An exposed phenylalanine on a strand of the target stood out at this site: greasy side chains from both antibody chains closed around it, with acidic residues close by. The target was a DUF4314 domain-containing protein from Bradyrhizobium, possibly one domain of a longer chain. The binder was an antibody Fv. Every structure and every verdict on binding below was computed; none was measured.

Target: MRKPPFANGDRIRLIAMVDDPAPVAPGTEGTVSGEPTFFDQSWDVPVQWDNGRTLSMVVPPDTAEKI
Starting binder, heavy then light: VH: QVQLVQSGAEVKKPGSSVKVSCKASGGDDSNYYDSWVRQAPGQGLEWMGWIDPSNGDTNYAQKFQGRVIITADESSNTAYMELNSLKSEDTAVYYCAKLVVFPSSPGKGQGHLLIVIWGQGTMVTVSS VL: DIVLTQTPLSLPVSLGDQASISCRSSQSLLDSEGKSQLHWYLQKPGQSPKLLIYKGSKRFSGVPDRFSGSGSGTDFTLKISRVEAEDLGVYFCSQGFDSSPITFGAGTKLELK

Predicted structure:
Amino acid sequence: MRKPPFANGDRIRLIAMVDDPAPVAPGTEGTVSGEPTFFDQSWDVPVQWDNGRTLSMVVPPDTAEKI
Amino acid sequence: QVQLVQSGAEVKKPGSSVKVSCKASGGDDSNYYDSWVRQAPGQGLEWMGWIDPSNGDTNYAQKFQGRVIITADESSNTAYMELNSLKSEDTAVYYCAKLVVFPSSPGKGQGHLLIVIWGQGTMVTVSS
Amino acid sequence: DIVLTQTPLSLPVSLGDQASISCRSSQSLLDSEGKSQLHWYLQKPGQSPKLLIYKGSKRFSGVPDRFSGSGSGTDFTLKISRVEAEDLGVYFCSQGFDSSPITFGAGTKLELK
């Protein structure tokens, strides 16, 4: 059983968001806002970003650190 | 990758019932729902319903409400679709499928639904 | 229910042609992330459907890059840059937006002239 890279409610800081046409900027902080979903070899991690965006991370290749 | 293998073809009389099985193997760790879709000969695809195998919750297309029963047995990795009161227009290929849910914004909804993996199909022929 | 209207219903081509298939939704499929919740499937003759494109434009694993999806809100296009023999079959668009009943377009049959 695979473990998600983050849990619902985690505080995170974005390091990199790859191949998104309108990405959230690196360094932006946010809160994981739902249970991550594994699909097509990646985790879809829903995030409520502090700048108001609601853009999921796709891990891999996106990266973030728990804060 | 998950593979879905369905039970064999069936020939049924009008008014009877059919129960099709769908066994999953070779899985990844995704939390899939089980869904059923049918296709009448030469026709398009028609969604029938889904089940969340973790809790038994179901959702049926209005057209099949009252005639379809979708179940899942987690211990055997097998889902089932039962369709009762069969008519000739129920003649179709019945597909099981794995469904991924992507959580949406807060609310009562389940989220965004995506059918990912399909079984090979089971032909059910209803004739007198 | 959300209605998906595909055009054309039949698309005769020669191998090597570019092909373009449209799908129109009766309501917007744009989610809160700016992604469109519209998906494309190919059903080859005698086979079950296979996922090609999800969330408007993302290629599923193993799908060749000659397939591309585009569109906004209600109007969507699937393009094949150079049709090959293995691309022949029926293409369906599909949606399951915000737990709505899953629906499919009527299909577009890609076939040789």
């Amino acid at each position: 059983m695979r473990k998600p890279p983050f849990a619902n409610g985690d505080r995170i800081r974005l390091i990199a968001m790859v191949d998104d046409p309108a990405p959230v900027a690196p360094g932006t902080e946010g809160t994981v806002s739902g249970e991550p979903t594994f699909f097509d070899q990646s985790w879809d991690v829903p995030v409520q970003w502090d700048n108001g965006r609601t853009l999921s991370m796709v891990v891999p290749p996106d990266t973030a650190e728990k804060i | 990758q998950v593979q879905l293998v369905q039970s064999g073809a069936e020939v049924k009389k009008p008014g009877s019932s059919v129960k099709v099985s769908c066994k999953a193997s070779g899985g990844d760790d995704s939390n899939y729902y089980d869904s059923w879709v049918r296709q009448a000969p030469g026709q398009g695809l028609e969604w029938m319903g889904w089940i969340d195998p973790s809790n038994g919750d179901t959702n049926y297309a209005q057209k099949f409400q009252g005639r379809v029963i979708i179940t899942a047995d987690e211990s055997s990795n097998t889902a089932y679709m039962e369709l009762n009161s069969l008519k000739s227009e129920d003649t179709a290929v019945y597909y099981c499928a794995k469904l991924v849910v992507f959580p949406s914004s807060p609310g009562k909804g389940q989220g965004h639904l995506l059918i990912v993996i399909w079984g090979q199909g089971t032909m059910v022929t209803v004739s007198s | 229910d959300i209605v998906l209207t595909q055009t054309p219903l039949s698309l005769p081509v020669s191998l090597g042609d570019q092909a373009s298939i449209s799908c129109r939704s009766s309501q917007s499929l744009l989610d809160s992330e700016g992604k469109s919740q519209l998906h494309w499937y190919l059903q080859k003759p005698g086979q079950s459907p296979k996922l090609l494109i999800y969330k408007g434009s993302k290629r599923f694993s193993g799908v060749p890059d000659r397939f591309s999806g585009s569109g906004s809100g209600t109007d969507f296009t699937l393009k094949i840059s150079r049709v090959e023999a293995e691309d022949l079959g029926v293409y369906f668009c599909s949606q399951g937006f915000d737990s709505s009943p899953i629906t499919f377009g009527a299909g577009t049959k890609l076939e040789l002239k």

Numbering ran sequentially along each chain. The phenylalanine was target Phe39. In the starting model, heavy Val100, Phe102, Leu114 and Val116 lay against it, as did light Leu51, Tyr54 and Phe60. Around that core, light Lys35 paired with target Asp20, light Lys55 with target Asp44, and light Tyr54 and Ser61 hydrogen-bonded to target Asp40. Each step below was compared with the baseline, the best design so far.

### Step 1: CDR-H1, CDR-H3 and CDR-L1

Four swaps went in: heavy p.Asp29Asn, p.Phe102Leu and p.Pro103Lys, and light p.Ser32Asp. Heavy Phe102 had packed against target Thr37, Phe39 and Asp44. Heavy Pro103 only grazed target Glu35 and Thr37, light Ser32 grazed Thr54, and heavy Asp29 had no steady contact.

Should these swaps be made, the model predicted, recognition of the target would deteriorate badly. The baseline stayed. No reliable placement emerged, so new contacts could not be read. Leucine is greasy but lacks phenylalanine's aromatic ring, which may have cost something beside Phe39; the other three swaps could equally have contributed.

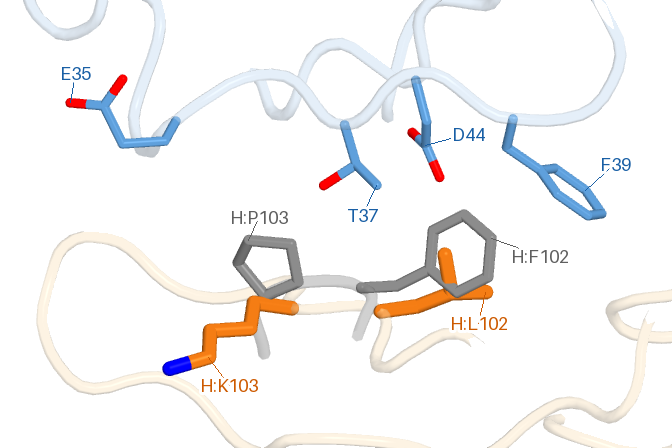
Heavy p.Phe102Leu and p.Pro103Lys near target Glu35, Thr37, Phe39 and Asp44, with old side chains gray, new ones orange and target residues blue. These views use one predicted model apiece and draw its polar contacts as dashes; only those that persist from model to model count as bonds in the text.

### Step 2: CDR-H1 and CDR-L1

The swaps were heavy p.Ser30Asp, light p.Glu33Gln and light p.Lys35Arg. Heavy Ser30 touched nothing steadily. Light Glu33 lay on target Leu55 and Ser56 and hydrogen-bonded to Ser56, both side chain and backbone, though its charge sat near that of target Asp44. Light Lys35 held a salt bridge with target Asp20.

The triple-swap form of the binder was predicted to grip the target less tightly, and the baseline stayed. The model again gave no dependable pose. Arginine keeps lysine's positive charge and glutamine removes a like-charge clash, so simple charge counting did not explain the drop.

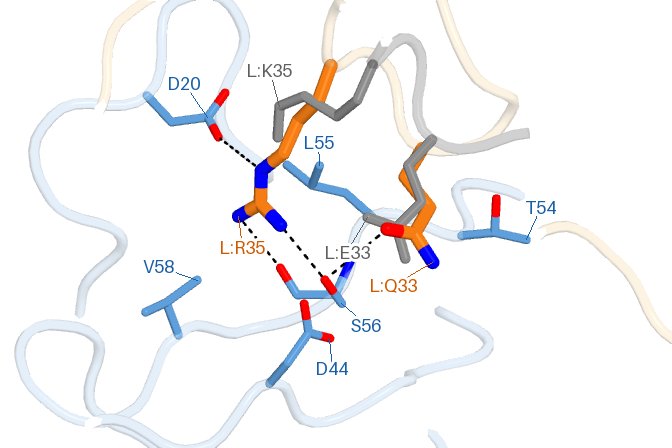
Light p.Glu33Gln and p.Lys35Arg near target Asp20, Asp44, Thr54, Leu55, Ser56 and Val58.

### Step 3: CDR-H3, CDR-L1 and CDR-L2

Next came heavy p.Pro103Glu, light p.Ser32Tyr and light p.Phe60Val. Heavy Pro103 and light Ser32 made only marginal contacts, with target Glu35 and Thr37 and with Thr54 respectively. Light Phe60 packed on target Phe39 and Asp40.

From what the model said, the set likely had no effect on binding, so the baseline stayed. Light Val60 merely skimmed Phe39 and Asp40, and light Tyr54 lost its hydrogen bond to Asp40. Heavy Glu103 and light Tyr32 stayed marginal, while heavy Pro106 now packed on target Thr54. That gain may have offset the losses.

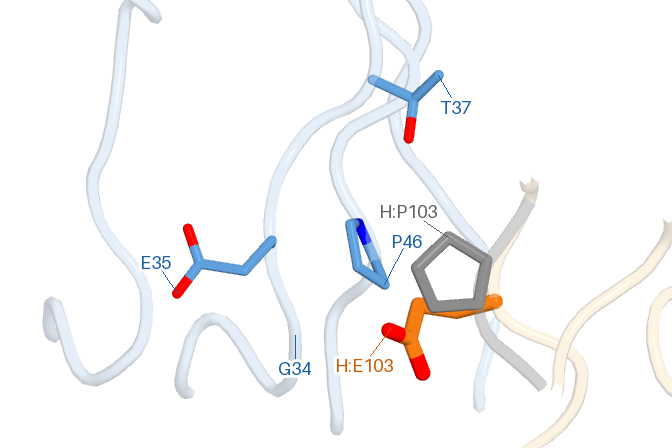
Heavy p.Pro103Glu near target Gly34, Glu35, Thr37 and Pro46.

### Step 4: CDR-H3 and CDR-L2

Heavy p.Val116Thr, light p.Gly56Ala and light p.Phe60Leu were made together. Heavy Val116 lay on target Phe39, light Phe60 on Phe39 and Asp40, and light Gly56 on nothing.

Should these swaps be made, recognition of the target was expected to improve. All three entered the baseline. Heavy Thr116 and light Leu60 kept the same partners, and light Ala56 still touched nothing steadily. The contacts therefore did not explain the gain, though leucine evidently remained greasy enough to cover Phe39.

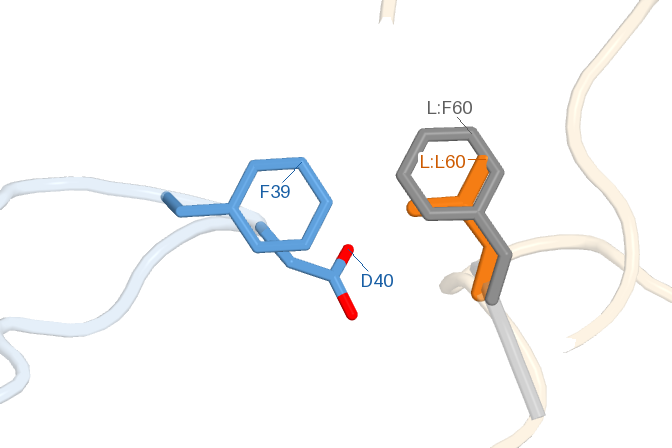
Light p.Phe60Leu near target Phe39 and Asp40.

### Step 5: CDR-H1 and CDR-L2

The swaps were heavy p.Asp28Gly, light p.Leu60Met and light p.Ser61Asp. The backbone of heavy Asp28 hydrogen-bonded to target Arg2. Light Leu60 packed on target Phe39 and Asp40, and light Ser61 hydrogen-bonded to Asp40 through both backbone and side chain.

This form of the binder was predicted to grip the target far less tightly, leaving the baseline as it was. No trustworthy pose came back. A plausible culprit was light Asp61, which would bring negative charge up to the negative target Asp40, but the other swaps were not separated from it.

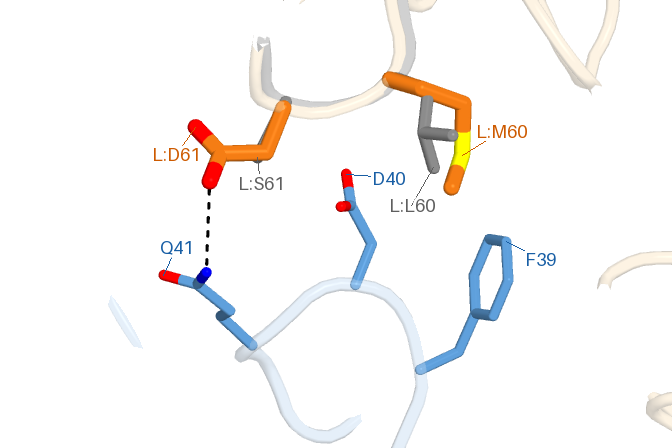
Light p.Leu60Met and p.Ser61Asp near target Phe39, Asp40 and Gln41.

### Step 6: both chains, including light framework

Four swaps were combined: heavy p.Tyr32Arg, heavy p.Thr116Val (back to the starting residue), light p.Ser32Asn and light p.Tyr54Trp. Heavy Tyr32 grazed target Phe38 and Phe39, heavy Thr116 packed on Phe39, and light Ser32 grazed Thr54. Light Tyr54 packed on Phe39 and hydrogen-bonded to Asp40.

From what the model said, the set likely had no effect on binding. The baseline stayed. Light Trp54 kept its place on Phe39 but lost the bond to Asp40; light Asn32 now packed on Thr54. Heavy Arg32 and Val116 kept their predecessors' contacts. Retaining an aromatic ring at light 54 may have limited the cost.

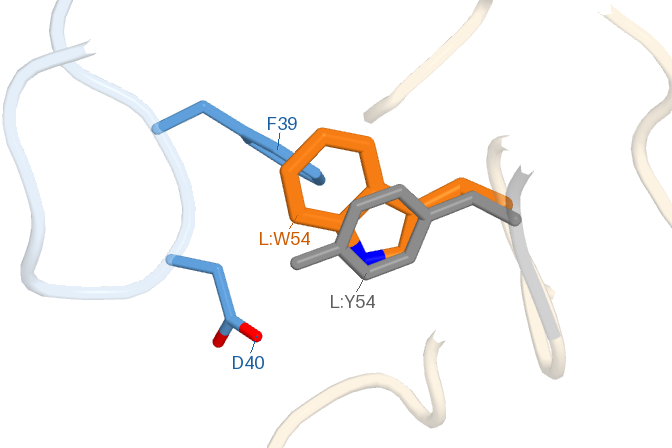
Light p.Tyr54Trp near target Phe39 and Asp40.

### Step 7: CDR-H3 and CDR-L1

The swaps were heavy p.Val101Lys, heavy p.Lys108Pro, light p.Glu33Asp and light p.Gly34Leu. The backbone of heavy Val101 hydrogen-bonded to target Thr37. Light Glu33 packed on Leu55 and Ser56 and hydrogen-bonded to Ser56. Heavy Lys108 and light Gly34 had no steady contact.

Should these swaps be made, the model expected recognition of the target to improve, and all four entered the baseline. Light Asp33 formed a salt bridge with target Arg53 and still packed on Leu55. Light Leu34 covered target Pro21 and Ala22, and heavy Pro103 now packed on Pro46. Heavy Lys101 and Pro108 made no steady contact; heavy Val100 lost Phe39 and heavy Phe102 lost Thr37. The new ion pair and greasy contact probably outweighed those losses.

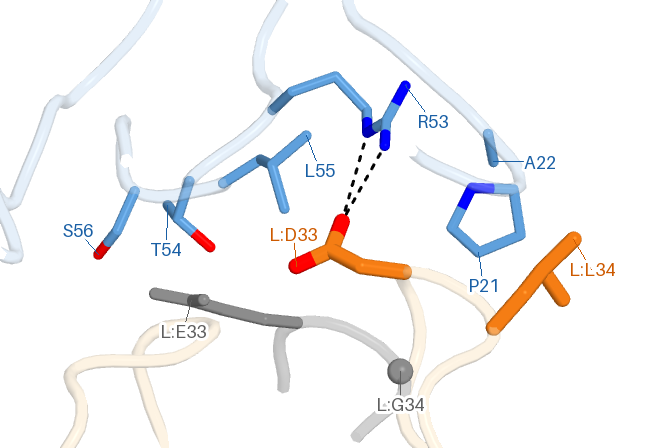
Light p.Glu33Asp and p.Gly34Leu near target Pro21, Ala22, Arg53, Thr54, Leu55 and Ser56.

### Step 8: CDR-L1 and light framework

Light p.Lys35Arg returned, now with light p.Tyr54Asp. Light Lys35 bridged target Asp20 and packed on Pro21. Light Tyr54 packed on Phe39 and Asp40 and hydrogen-bonded to Asp40.

The double-swap form of the binder was predicted to grip the target less tightly, so the baseline stayed. Light Arg35 kept the Asp20 bridge but packed on Leu55 instead of Pro21. Light Asp54 only brushed Phe39, plausibly because a small charged side chain is a poor replacement for an aromatic one there.

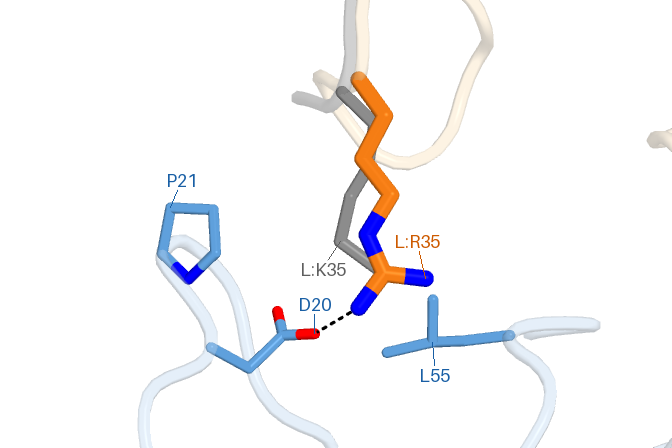
Light p.Lys35Arg near target Asp20, Pro21 and Leu55.

### Step 9: CDR-H3 and CDR-L1

Heavy p.Ser105Leu was paired with light p.Leu34Val. The backbone of heavy Ser105 hydrogen-bonded to target Thr54, and light Leu34 packed on Pro21 and Ala22.

From what the model said, the pair likely diminished binding, and by a wide margin. The baseline stayed. Heavy Leu105 packed on target Pro46 instead, and light Val34 made no steady contact. Heavy Tyr32 lost its hydrogen bond to the backbone of Phe38, and light Tyr54 no longer packed on Asp40, though light Lys35 gained packing on Leu55. Valine's smaller side chain may simply have covered too little.

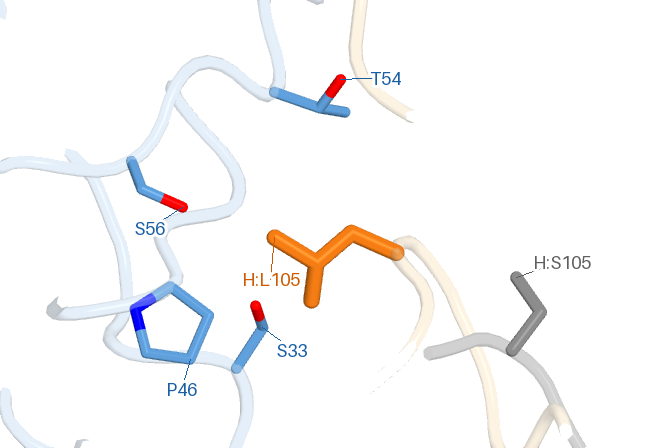
Heavy p.Ser105Leu, with the old binder laid onto the new pose, near target Ser33, Pro46, Thr54 and Ser56.

### Step 10: CDR-H1, CDR-H3 and CDR-L2

The swaps were heavy p.Asn31Leu, p.Tyr32Ser and p.Pro103Asp, and light p.Arg59Val. Heavy Asn31 hydrogen-bonded to target Thr37. Heavy Tyr32 packed on Thr37 and hydrogen-bonded to the backbone of Phe38. Heavy Pro103 packed on Pro46, and light Arg59 grazed Asp40.

Should these swaps be made, recognition of the target was predicted to deteriorate severely; the baseline stayed. Heavy Leu31 only grazed Pro36, heavy Ser32 and Asp103 had no steady contact, and light Val59 still grazed Asp40. Leucine's side chain cannot hydrogen-bond as asparagine's does, which probably accounted for part of the loss.

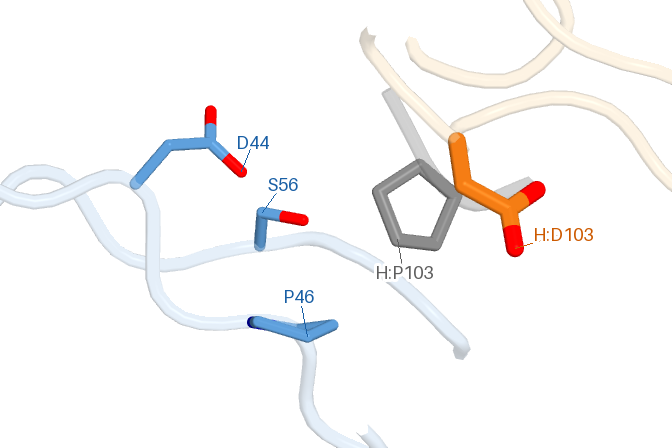
Heavy p.Pro103Asp near target Asp44, Pro46 and Ser56.

### Step 11: CDR-H3 and CDR-L3

Heavy p.Pro106Gly and light p.Pro101Lys were made together. Heavy Pro106 grazed target Thr54; light Pro101 had no steady contact.

This form of the binder was predicted to grip the target just as tightly, and the baseline stayed. Heavy Gly106 still grazed Thr54 and light Lys101 touched nothing steadily. Neither position appeared to carry much of the interface.

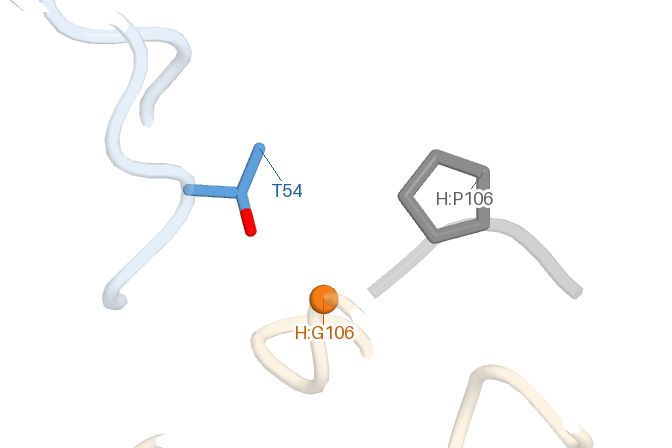
Heavy p.Pro106Gly, with the old binder laid onto the new pose, near target Thr54.

### Step 12: CDR-H3 and CDR-L2

The swaps were heavy p.Ser104Leu, p.Ser105Leu and p.Leu114His, and light p.Ser61Pro. Heavy Ser104 grazed target Thr54, and the backbone of heavy Ser105 hydrogen-bonded to it. Heavy Leu114 packed on Phe39, and light Ser61 hydrogen-bonded to Asp40 through side chain and backbone.

From what the model said, the set likely diminished binding greatly. The baseline stayed, and no pose was firm enough to read. Proline's side chain cannot replace serine's hydrogen bond, and histidine is more polar than leucine against Phe39; either might have hurt.

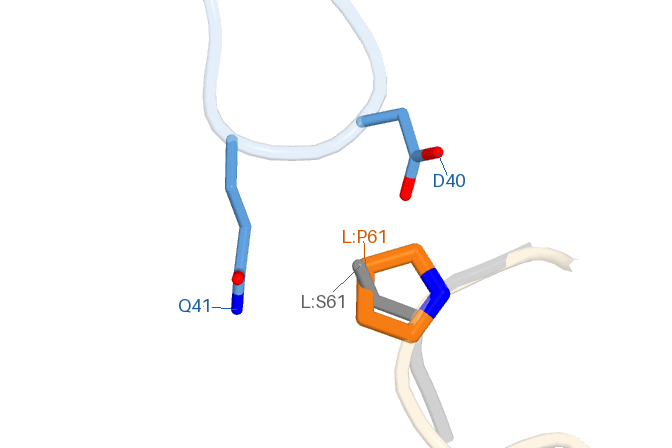
Light p.Ser61Pro, laid onto the earlier design's pose, near target Asp40 and Gln41.

### Step 13: CDR-H1 and CDR-H3

Heavy p.Tyr32Phe, p.Pro103Phe and p.Ser104Leu were made together. Heavy Tyr32 packed on target Thr37 and hydrogen-bonded to the backbone of Phe38, heavy Pro103 packed on Pro46, and heavy Ser104 grazed Thr54.

Should these swaps be made, the model predicted that recognition of the target would deteriorate. The baseline stayed. Heavy Phe32 only grazed Phe38, heavy Phe103 grazed Glu35, Pro46 and Ser56, and heavy Leu104 still grazed Thr54. Phenylalanine lacks tyrosine's hydroxyl, which likely explained the lost hydrogen bond.

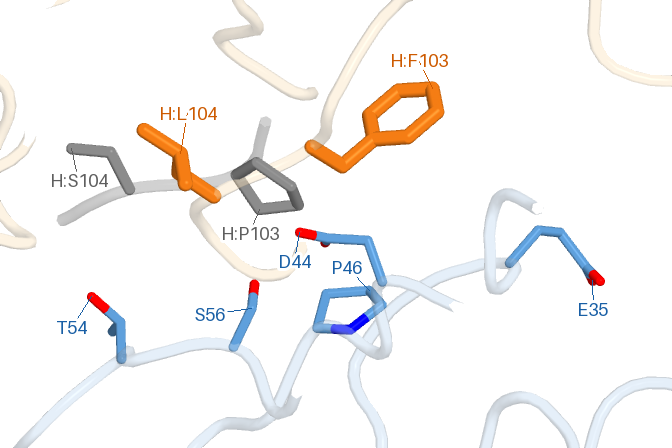
Heavy p.Pro103Phe and p.Ser104Leu near target Glu35, Asp44, Pro46, Thr54 and Ser56.

### Step 14: CDR-H3 and CDR-L1

Heavy p.Pro106Gly came back, this time with light p.Ser36Asn. Heavy Pro106 grazed target Thr54, and light Ser36 had no steady contact.

The double-swap form of the binder was predicted to grip the target more tightly, and both swaps entered the baseline. Yet neither new residue made a steady contact, so the interface did not explain the gain. Heavy Gly106 had looked neutral beside a different partner in step 11, which hinted at light Asn36 without isolating it.

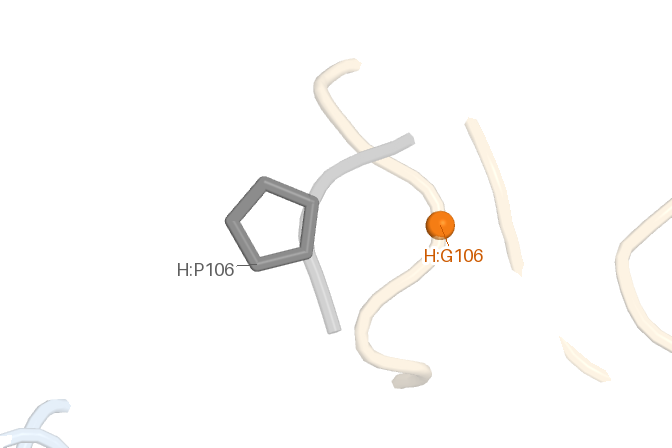
Heavy p.Pro106Gly, with the old binder laid onto the new pose and no target residue close enough to be drawn.

### Step 15: CDR-L1

The swaps were light p.Asp33Gly and light p.Lys35Arg. Light Asp33 bridged target Arg53 and packed on Leu55; light Lys35 bridged Asp20 and packed on Pro21.

From what the model said, the pair likely diminished binding by a large amount, and the baseline stayed. Light Gly33 only grazed Asp20 and Leu55. Light Arg35 kept its bridge to Asp20 but not its packing. Heavy Asn31 lost a hydrogen bond to the backbone of Glu35, and heavy Tyr32 lost both its contacts, while light Lys55 gained a bridge to Asp44. Glycine has no charged side chain to pair with Arg53, a likely part of the cost.

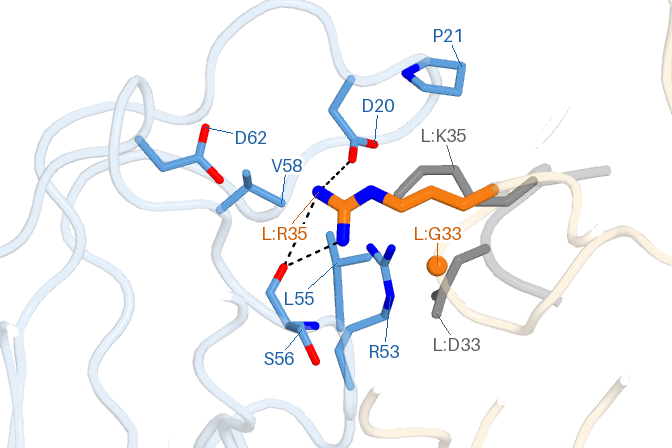
Light p.Lys35Arg and p.Asp33Gly near target Asp20, Pro21, Arg53, Leu55, Ser56, Val58 and Asp62.

### Step 16: CDR-H3 and light framework

Heavy p.Ser104Glu was paired with light p.Tyr54Lys. Heavy Ser104 grazed target Thr54. Light Tyr54 packed on Phe39 and Asp40 and hydrogen-bonded to Asp40.

Should these swaps be made, recognition of the target was predicted to deteriorate sharply, and the baseline stayed. The backbone of heavy Glu104 hydrogen-bonded to Thr54, and light Lys54 formed a salt bridge with Asp40. But heavy Phe102, heavy Leu114 and light Leu60 all lost their packing on Phe39. The new ion pair apparently did not make up for the lost greasy cover.

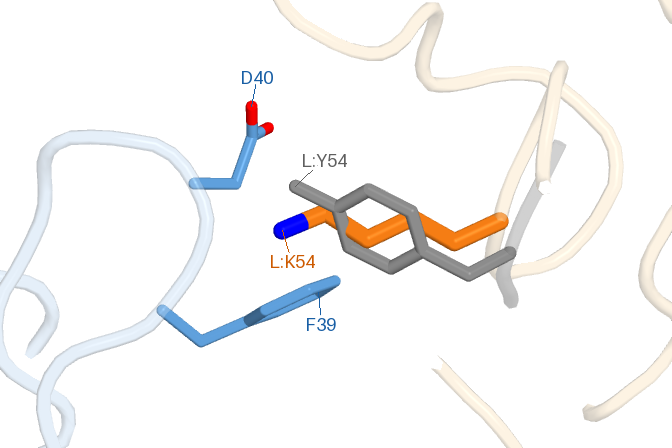
Light p.Tyr54Lys near target Phe39 and Asp40.

### The design that stood at the end

The baseline from step 14 remained the best design, predicted to bind far better than the start. It carried heavy Lys101, Gly106, Pro108 and Thr116, and light Asp33, Leu34, Asn36, Ala56 and Leu60.

Final binder, heavy then light: VH: QVQLVQSGAEVKKPGSSVKVSCKASGGDDSNYYDSWVRQAPGQGLEWMGWIDPSNGDTNYAQKFQGRVIITADESSNTAYMELNSLKSEDTAVYYCAKLVKFPSSGGPGQGHLLITIWGQGTMVTVSS VL: DIVLTQTPLSLPVSLGDQASISCRSSQSLLDSDLKNQLHWYLQKPGQSPKLLIYKASKRLSGVPDRFSGSGSGTDFTLKISRVEAEDLGVYFCSQGFDSSPITFGAGTKLELK

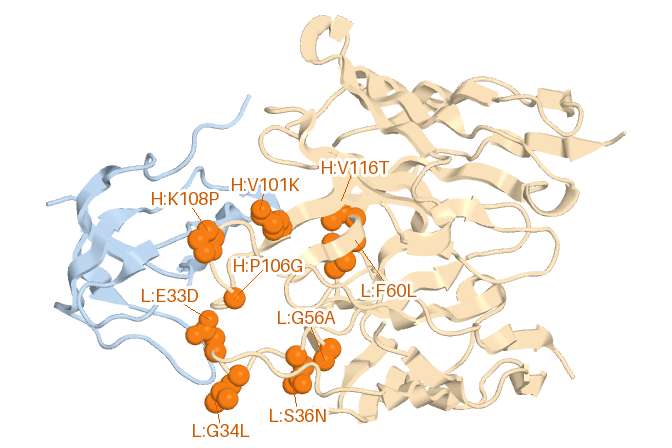
The whole final complex, with the target pale blue, the binder pale orange and the side chains that differ from the start as orange spheres.

### What this target wants from a binder

The predictions favored greasy cover over target Phe39: heavy Phe102 and Leu114 with light Leu51, Tyr54 and Leu60. Light 54 seemed to want an aromatic side chain. Tryptophan held level in a mixed set, whereas aspartate and lysine sat in losing ones. Heavy 116 accepted threonine or valine.

Around that core, polarity had to match. Light Ser61 suited target Asp40, while aspartate and proline there came with large losses. Light Asp33 suited Arg53; glutamine, tried in the starting design, and glycine both accompanied losses. Light Lys35 suited Asp20 and Pro21. Arginine appeared only in losing sets, even where it kept the salt bridge, so its own effect stayed uncertain. Light Leu34 was favored over Pro21 and Ala22, with valine doubtful.

On the heavy chain, the predictions favored keeping Asn31 and Tyr32 for their hydrogen bonds, Pro103 against target Pro46, and serine at 104 and 105. Arginine at 32 and glutamate at 103 had been tolerated only in earlier baselines. The swaps at heavy 101, 106 and 108 and light 36 and 56 arrived in winning sets without steady contacts of their own, so their worth remained unproven. Above all, the predictions advised against trading cover on Phe39 for charge, or placing negative charge beside Asp40.